User: The target is a DUF465 domain-containing protein from a Gammaproteobacteria bacterium.

Target sequence: MSKAKPDPIHHRIRHLVSRFPDREEIIRKLHVTNVNFEALCDRYHQVSEEIEGLHRQGGAAVEDIDALKHRRAALEEELMGMMSAGTRI

Starting nanobody, numbered sequentially along the chain: QVQLAESGGGLVQPGGSLRLSCSASGGIFRIVLMGWYRQAPGKQRELVASIGASPSGSTNYADSVKGRFTISRDNVEKRVYLEMNNLKPEDTAVYYCNAENAFGQYWGQGTQVTVSS

The predicted pose of the binder on its target:
Amino acid sequence: MSKAKPDPIHHRIRHLVSRFPDREEIIRKLHVTNVNFEALCDRYHQVSEEIEGLHRQGGAAVEDIDALKHRRAALEEELMGMMSAGTRI
Amino acid sequence: QVQLAESGGGLVQPGGSLRLSCSASGGIFRIVLMGWYRQAPGKQRELVASIGASPSGSTNYADSVKGRFTISRDNVEKRVYLEMNNLKPEDTAVYYCNAENAFGQYWGQGTQVTVSS
């Protein structure tokens, strides 16, 4: 694991970067420059953490996890659209 | 703040059909999900169906309505529909339109659906 973490955004974007590893630069840029992207990214993080938490517990109802996964997929689609529009530099 | 308006509820016989409509207006943040919940007297509000806001948005249905209900959206407008077929007395409830953005969920005032002889 790393030593001093230089980067307060790292934790907030880790799930999205894991999902789109070739997009980290645009993710970081939009996170800082676009309030809608930042808000959706933070929501994506919250939902991803919630899914991880339910998987660790092992007792969650399948319907609850499926609903969270549907919410996560919807957030991914919106974030993908914003990342694609933002690559026209 | 997002404003939601539902229409299409009513009284219908068992086996009948209804189509609910909901439009969203206002708000400055992107809506990521829209859908329908229902609440029968004495019960908790439950998800009926939801759909992602993107053109390829996937759908999610409660098990009790799969194969009978279809959610869809108008790609040009912030509008969703719930096509309800083969309605049963247990579908009787107030149906609420729902929209979700990064900060929370927004609700319509509800439309009554009653399935009765």

All structures and binding effects here come from computation rather than experiment.

What does Val32Ala + Ser56Ile do to the nanobody?

Reply: This mutant underperforms the starting design in silico. Originally, Val32 in CDR1 rests against target Glu78, while Ser56 in CDR2 only grazes target Glu77. The mutant has no reliable predicted pose, so its contacts cannot explain the loss. The start remains the working design.

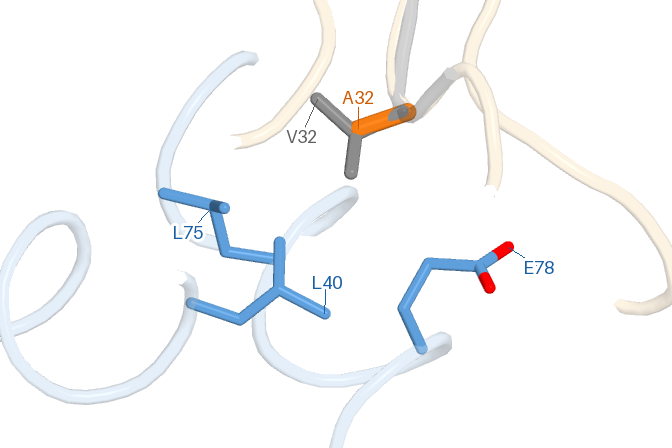
Val32Ala laid onto the earlier pose, with the old side chain gray, the new one orange, and target Leu40, Leu75 and Glu78 blue. In every panel, a dashed line is a polar contact in that particular model; the text follows the consensus of the predictions, so the two can differ.

User: What about Ala102Ser?

Reply: It is more likely to bind, by the model, and becomes the working design. In CDR3, Ala102 lies against target Ala39 and Leu40. Serine keeps the Leu40 contact and hydrogen-bonds to target Asn36, so reaching that polar neighbour may be what helps. The binder's framework Leu47 also gains contact with target Ala67.

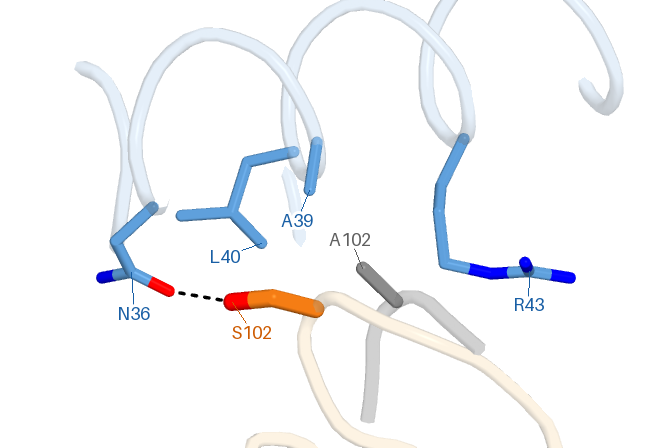
Ala102Ser beside target Asn36, Ala39, Leu40 and Arg43.

User: How does Val32Leu + Ser50Ala fare?

Reply: It underperforms badly in silico and is set aside. Leucine enlarges the side chain facing target Glu78, and alanine removes the CDR2 hydroxyl that hydrogen-bonds to target His70. Either could matter, but the mutant cannot be placed on the target with confidence.

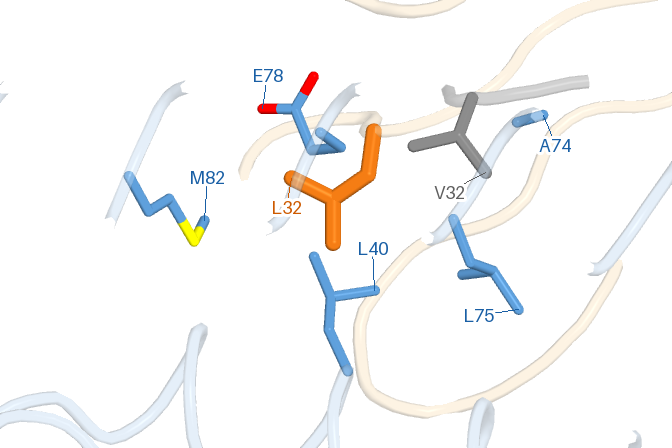
Val32Leu with target Leu40, Ala74, Leu75, Glu78 and Met82.

User: And Ser58Gly + Ser102Phe?

Reply: By the model, this mutant is less likely to bind than the working design. Glycine in CDR2 keeps Ser58's backbone hydrogen bond to target His70 but loses the side-chain one. Phenylalanine trades the bond to target Asn36 for packing against Asn36, Leu40 and Met82. Two hydroxyls go at once, so neither edit alone can be blamed.

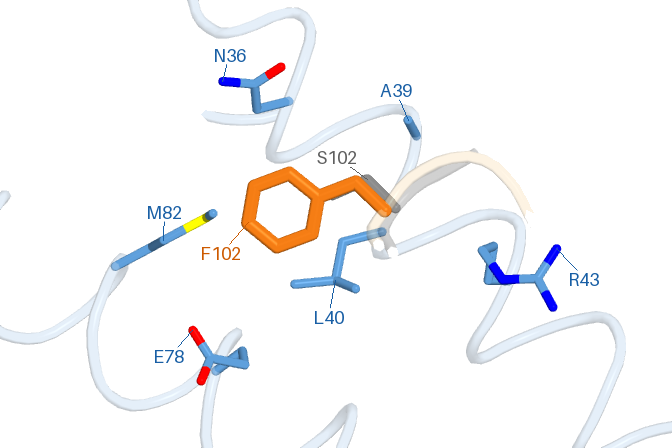
Ser102Phe among target Asn36, Ala39, Leu40 and Met82.

User: What happens with Ser102Met?

Reply: It comes out about level in silico, so serine stays. Methionine gives up the hydrogen bond but lies along target Asn36, Ala39 and Leu40. That bond therefore seems replaceable, perhaps because a flexible nonpolar chain makes up for it by covering the same patch.

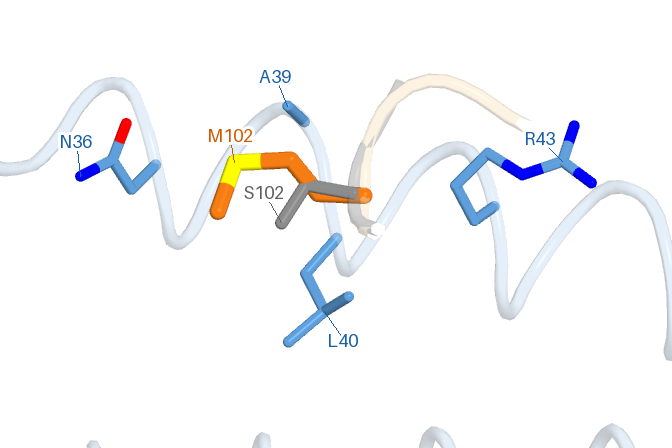
Ser102Met beside target Asn36, Ala39, Leu40 and Arg43.

User: What does Leu33Ile + Phe103Gly do?

Reply: It far outperforms the working design in silico and replaces it. In CDR1, Leu33 touches target Arg71 and Ala74; isoleucine, which branches nearer the backbone, reaches His70 as well. In CDR3, glycine gives up Phe103's contact with target Ala39, which binder Ser102 picks up, and binder Val32 gains target Leu75. Removing the ring may let the loops settle closer, though the two edits' contributions cannot be separated.

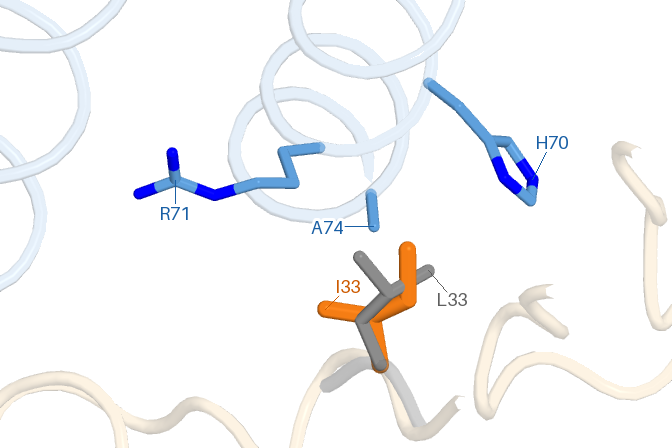
Leu33Ile with target His70, Arg71 and Ala74.

User: How about Ser58Pro?

Reply: Binding is much less likely, by the model. Ser58 holds target His70 through both backbone and side-chain hydrogen bonds. Proline has neither a hydroxyl nor an amide hydrogen, and it constrains the backbone. That is a plausible cause, although no dependable pose emerges to check it against.

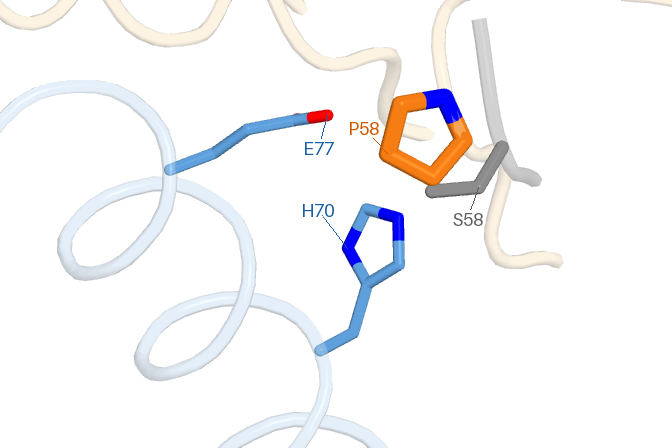
Ser58Pro with target His70 and Glu77.

User: What comes of Gly52Ile + Ser54Gly?

Reply: This CDR2 pair outperforms the working design in silico, and both edits carry forward. Gly52 hardly reaches target His70, whereas isoleucine covers His70, Ala73 and Ala74, where the small alanines probably leave room for a hydrophobic group. Gly54 loses serine's hydrogen bond to target Glu77, but binder Ser56 gains a backbone bond to that same residue.

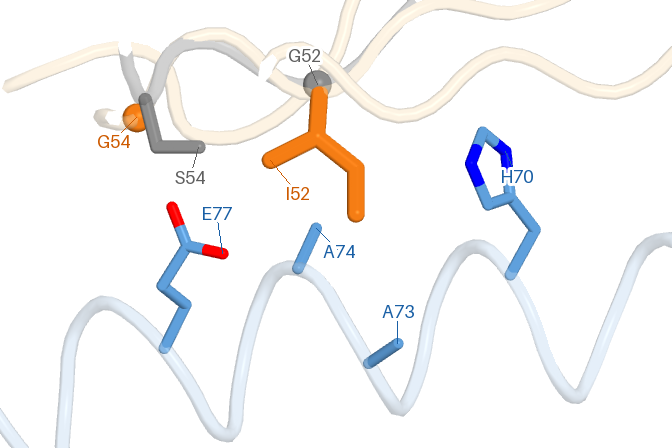
Gly52Ile + Ser54Gly beside target His70, Ala73, Ala74 and Glu77.

User: And Pro55Ile + Glu100Asp?

Reply: The mutant underperforms in silico and is not kept. In CDR2, proline's packing against target Glu77 gives way to a backbone hydrogen bond. In CDR3, aspartate retains both of glutamate's salt bridges, to target Arg43 and Arg71. The contacts do not clearly explain the drop; a shorter acid or a looser loop might contribute.

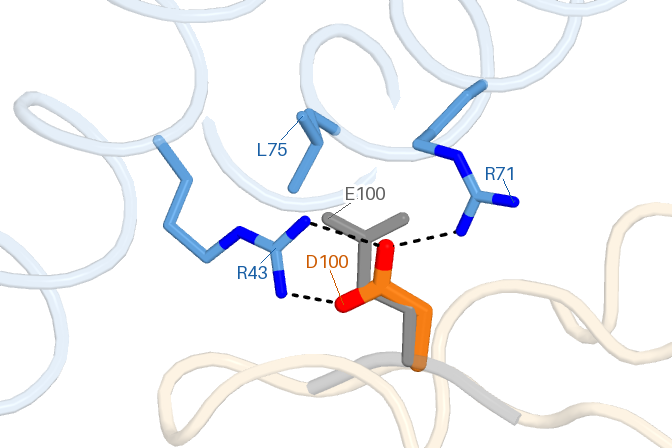
Glu100Asp with target Arg43, Arg71 and Leu75.

User: What is the effect of Ser56Arg?

Reply: It makes the nanobody far less likely to bind, by the model. Ser56 hydrogen-bonds to target Glu77 through backbone and side chain. Arginine instead makes a backbone bond to target Glu78 and touches Gly81, while binder Gln105 loses contact with target Arg71. Despite the nearby acids, the new charge forms no salt bridge.

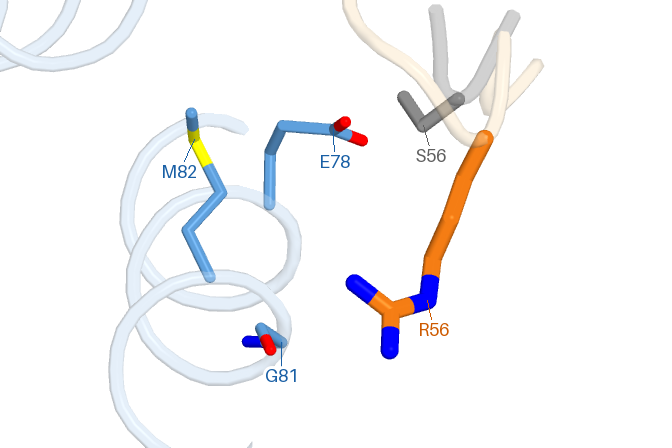
Ser56Arg near target Glu78, Gly81 and Met82, with the old binder laid onto the new pose.

User: And Ser56Tyr?

Reply: Tyrosine underperforms heavily in silico. The bonds to target Glu77 vanish and the nanobody docks differently, with Tyr56 against target Glu78, Gly81 and Met82 and hydrogen-bonded to the first two. Both large replacements abandon Glu77, which suggests that a short polar side chain fits here.

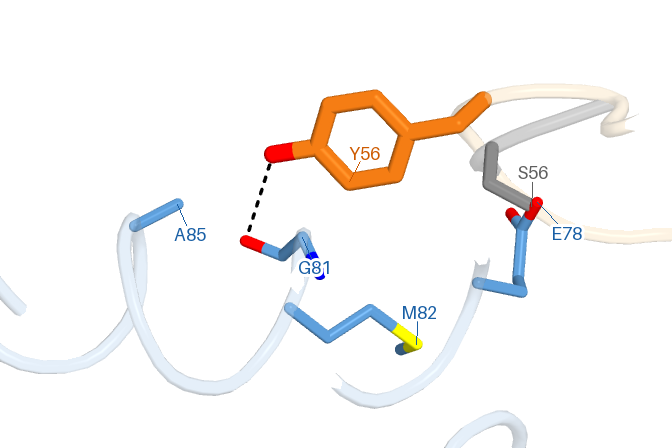
Ser56Tyr near target Glu78, Gly81, Met82 and Ala85, with the old binder laid onto the new pose.

User: How does Glu100His do?

Reply: By the model, it is much less likely to bind. The salt bridges to target Arg43 and Arg71 disappear, and in a different pose histidine touches target Leu54 and Ala60 and hydrogen-bonds to Gln57. A mostly neutral ring presumably cannot anchor the nanobody at two arginines as a carboxylate does.

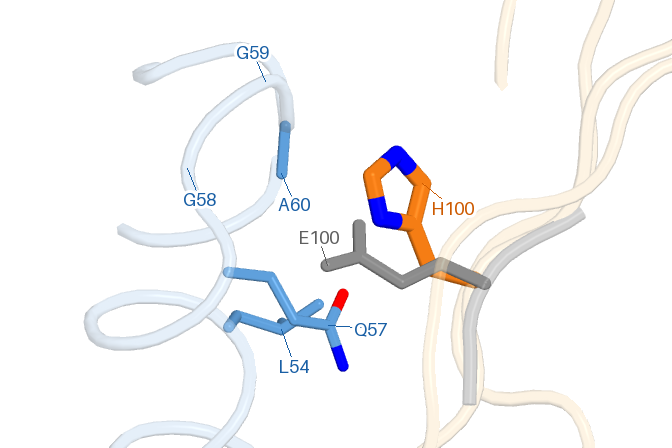
Glu100His near target Leu54, Gln57 and Ala60, with the old binder laid onto the new pose.

User: What about Ile51Val + Ser58Thr?

Reply: It underperforms by a wide margin in silico. Ile51 in CDR2 only brushes target His70, while Ser58 bonds to it. After the edits the pose shifts and neither position holds a lasting contact. Threonine keeps a hydroxyl, but its extra methyl may spoil the geometry, or valine may alter the loop's support.

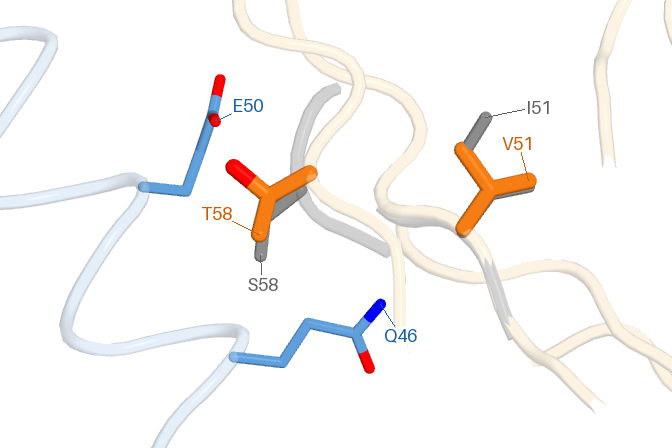
Ile51Val + Ser58Thr with target Gln46 and Glu50, the old binder laid onto the new pose.

User: What does Ile52Leu + Gly54Leu give?

Reply: A mutant far less likely to bind, by the model. Leu52 keeps target His70 and Ala74 but loses Ala73. Leu54 merely skims target Glu77 and Glu78, hardly more than glycine does. It adds bulk with little packing in return and could restrict the CDR2 turn, though this pair cannot show which edit matters.

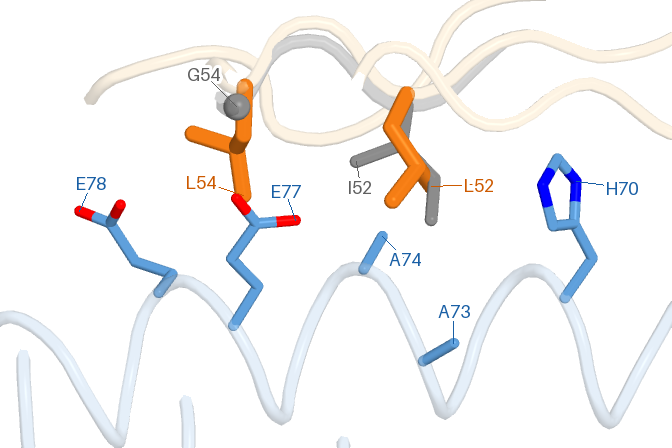
Ile52Leu + Gly54Leu beside target His70, Ala73, Ala74, Glu77 and Glu78.

User: And Glu100Ser + Ser102Glu?

Reply: This one sharply underperforms in silico. The nanobody adopts another pose, where Ser100 hydrogen-bonds to target Gln46 in place of the arginine salt bridges. Glu102 leaves the target's Asn36, Ala39 and Leu40 patch and makes only a backbone bond to Arg43. An acid elsewhere in CDR3 apparently does not stand in for Glu100.

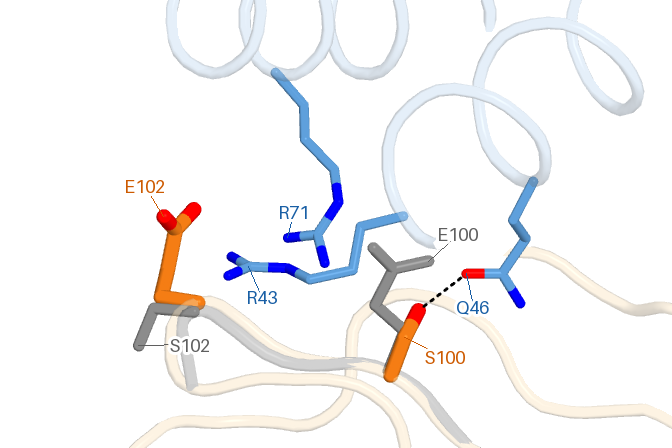
Glu100Ser + Ser102Glu near target Arg43, Gln46 and Arg71, with the old binder laid onto the new pose.

User: How does Val32Lys + Ile33Tyr compare?

Reply: It is much less likely to bind than the working design, by the model. Lysine exchanges valine's contact with target Glu78 for a salt bridge to Glu77, and tyrosine loses isoleucine's contact with target His70. Binder Tyr37 and Asn98 gain hydrogen bonds to target Arg71, but binder Phe29 leaves target Asn36, and binder Arg30 loses its salt bridge to target Glu78. The larger side chains may be displacing CDR1.

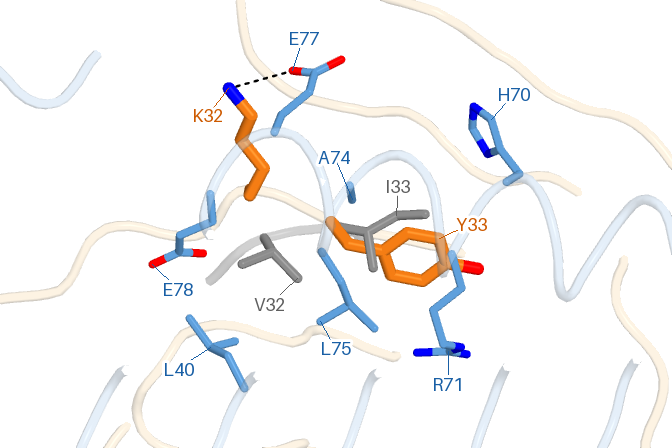
Val32Lys + Ile33Tyr among target His70, Arg71, Ala74, Glu77 and Glu78.

User: What happens with Gln105Glu?

Reply: Little changes in silico, and the working design keeps glutamine. Both side chains lie against target Arg71 from CDR3, and glutamate adds a salt bridge. Since that arginine already pairs with binder Glu100, a second acid may add little.

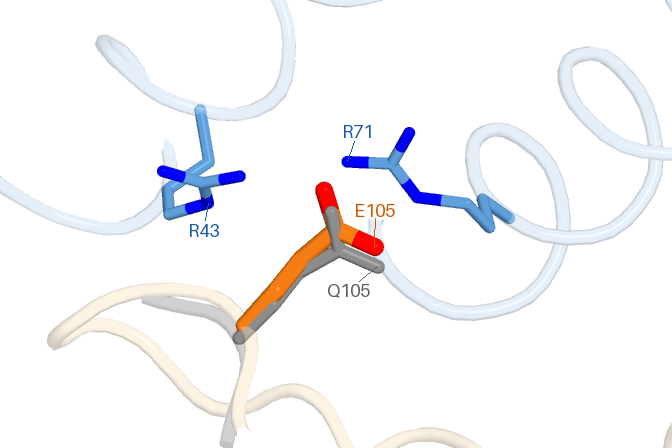
Gln105Glu with target Arg43 and Arg71.

User: And Ile52Leu + Thr59Ile?

Reply: It is about as likely to bind, by the model, and is not adopted. Here Leu52 retains target His70, Ala73 and Ala74, while binder position 59 scarcely meets His70 with either side chain. Leucine thus seems tolerable at 52, pointing to Gly54Leu as the likelier problem in the earlier pair.

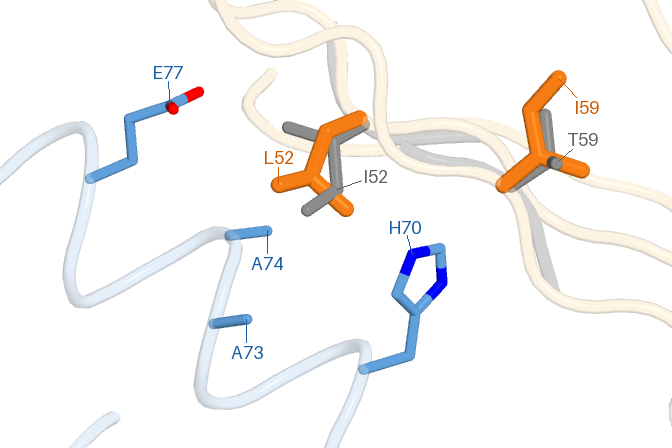
Ile52Leu + Thr59Ile beside target His70, Ala73, Ala74 and Glu77.

User: What does Ser50Leu do?

Reply: It underperforms severely in silico. Serine's hydrogen bond to target His70 is replaced by packing against Arg71. Binder Asn60 picks up a bond to His70, but binder Ile33 loses that histidine and binder Val32 loses target Ala74. The bulkier side chain probably disturbs its neighbours' fit.

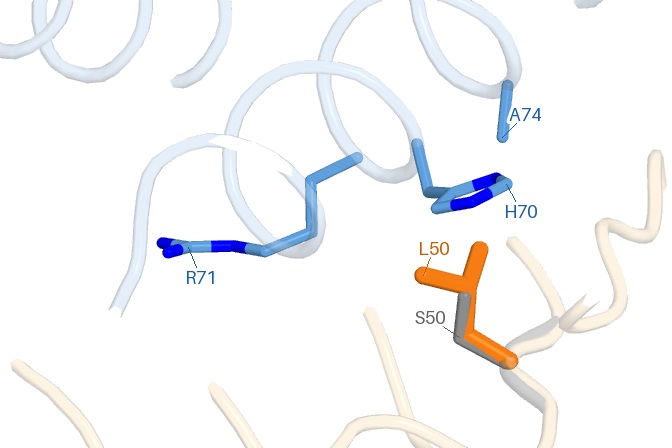
Ser50Leu near target His70, Arg71 and Ala74, with the old binder laid onto the new pose.

User: Which design is best overall, and what does this target want?

Reply: The best carries Leu33Ile + Gly52Ile + Ser54Gly + Ala102Ser + Phe103Gly. It far outperforms the start in silico, with a confidently predicted interface.

Final sequence: QVQLAESGGGLVQPGGSLRLSCSASGGIFRIVIMGWYRQAPGKQRELVASIIAGPSGSTNYADSVKGRFTISRDNVEKRVYLEMNNLKPEDTAVYYCNAENSGGQYWGQGTQVTVSS

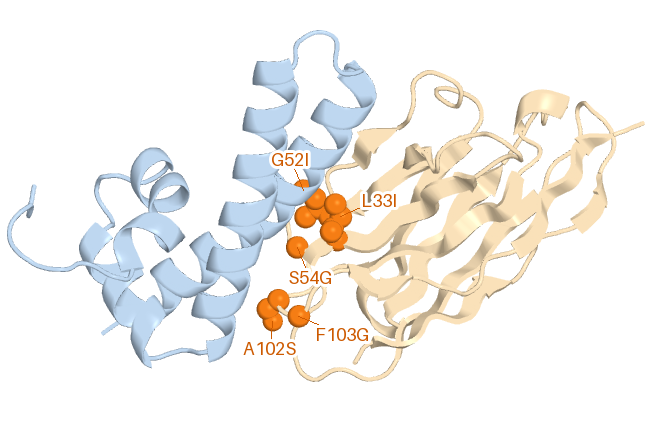
The whole final complex, with the target pale blue, the binder pale orange and side chains that differ from the start as orange spheres.

The predictions favor a binder that covers the target's helical surface from His70 to Glu78 with moderately sized aliphatic side chains: valine at 32, isoleucine at 33, and isoleucine or perhaps leucine at 52. Around these they favor small hydroxyl residues, with binder Ser50 and Ser58 bonding to target His70 and binder Ser56 to target Glu77.

Charge is favored in particular places: binder Glu100 bridges target Arg43 and Arg71, and binder Arg30, which is never varied, pairs with target Glu78. Serine or methionine at binder position 102 suits the target's Asn36, Ala39 and Leu40 patch. Glycines at binder positions 54 and 103 accompany predicted gains, though neither is tested alone.

The predictions argue against losing the acid at binder position 100, adding bulk at 50 or 56, or putting proline at 58. Paired edits suggest, less certainly, avoiding other replacements of Ser58 and large side chains at 32, 33 and 54.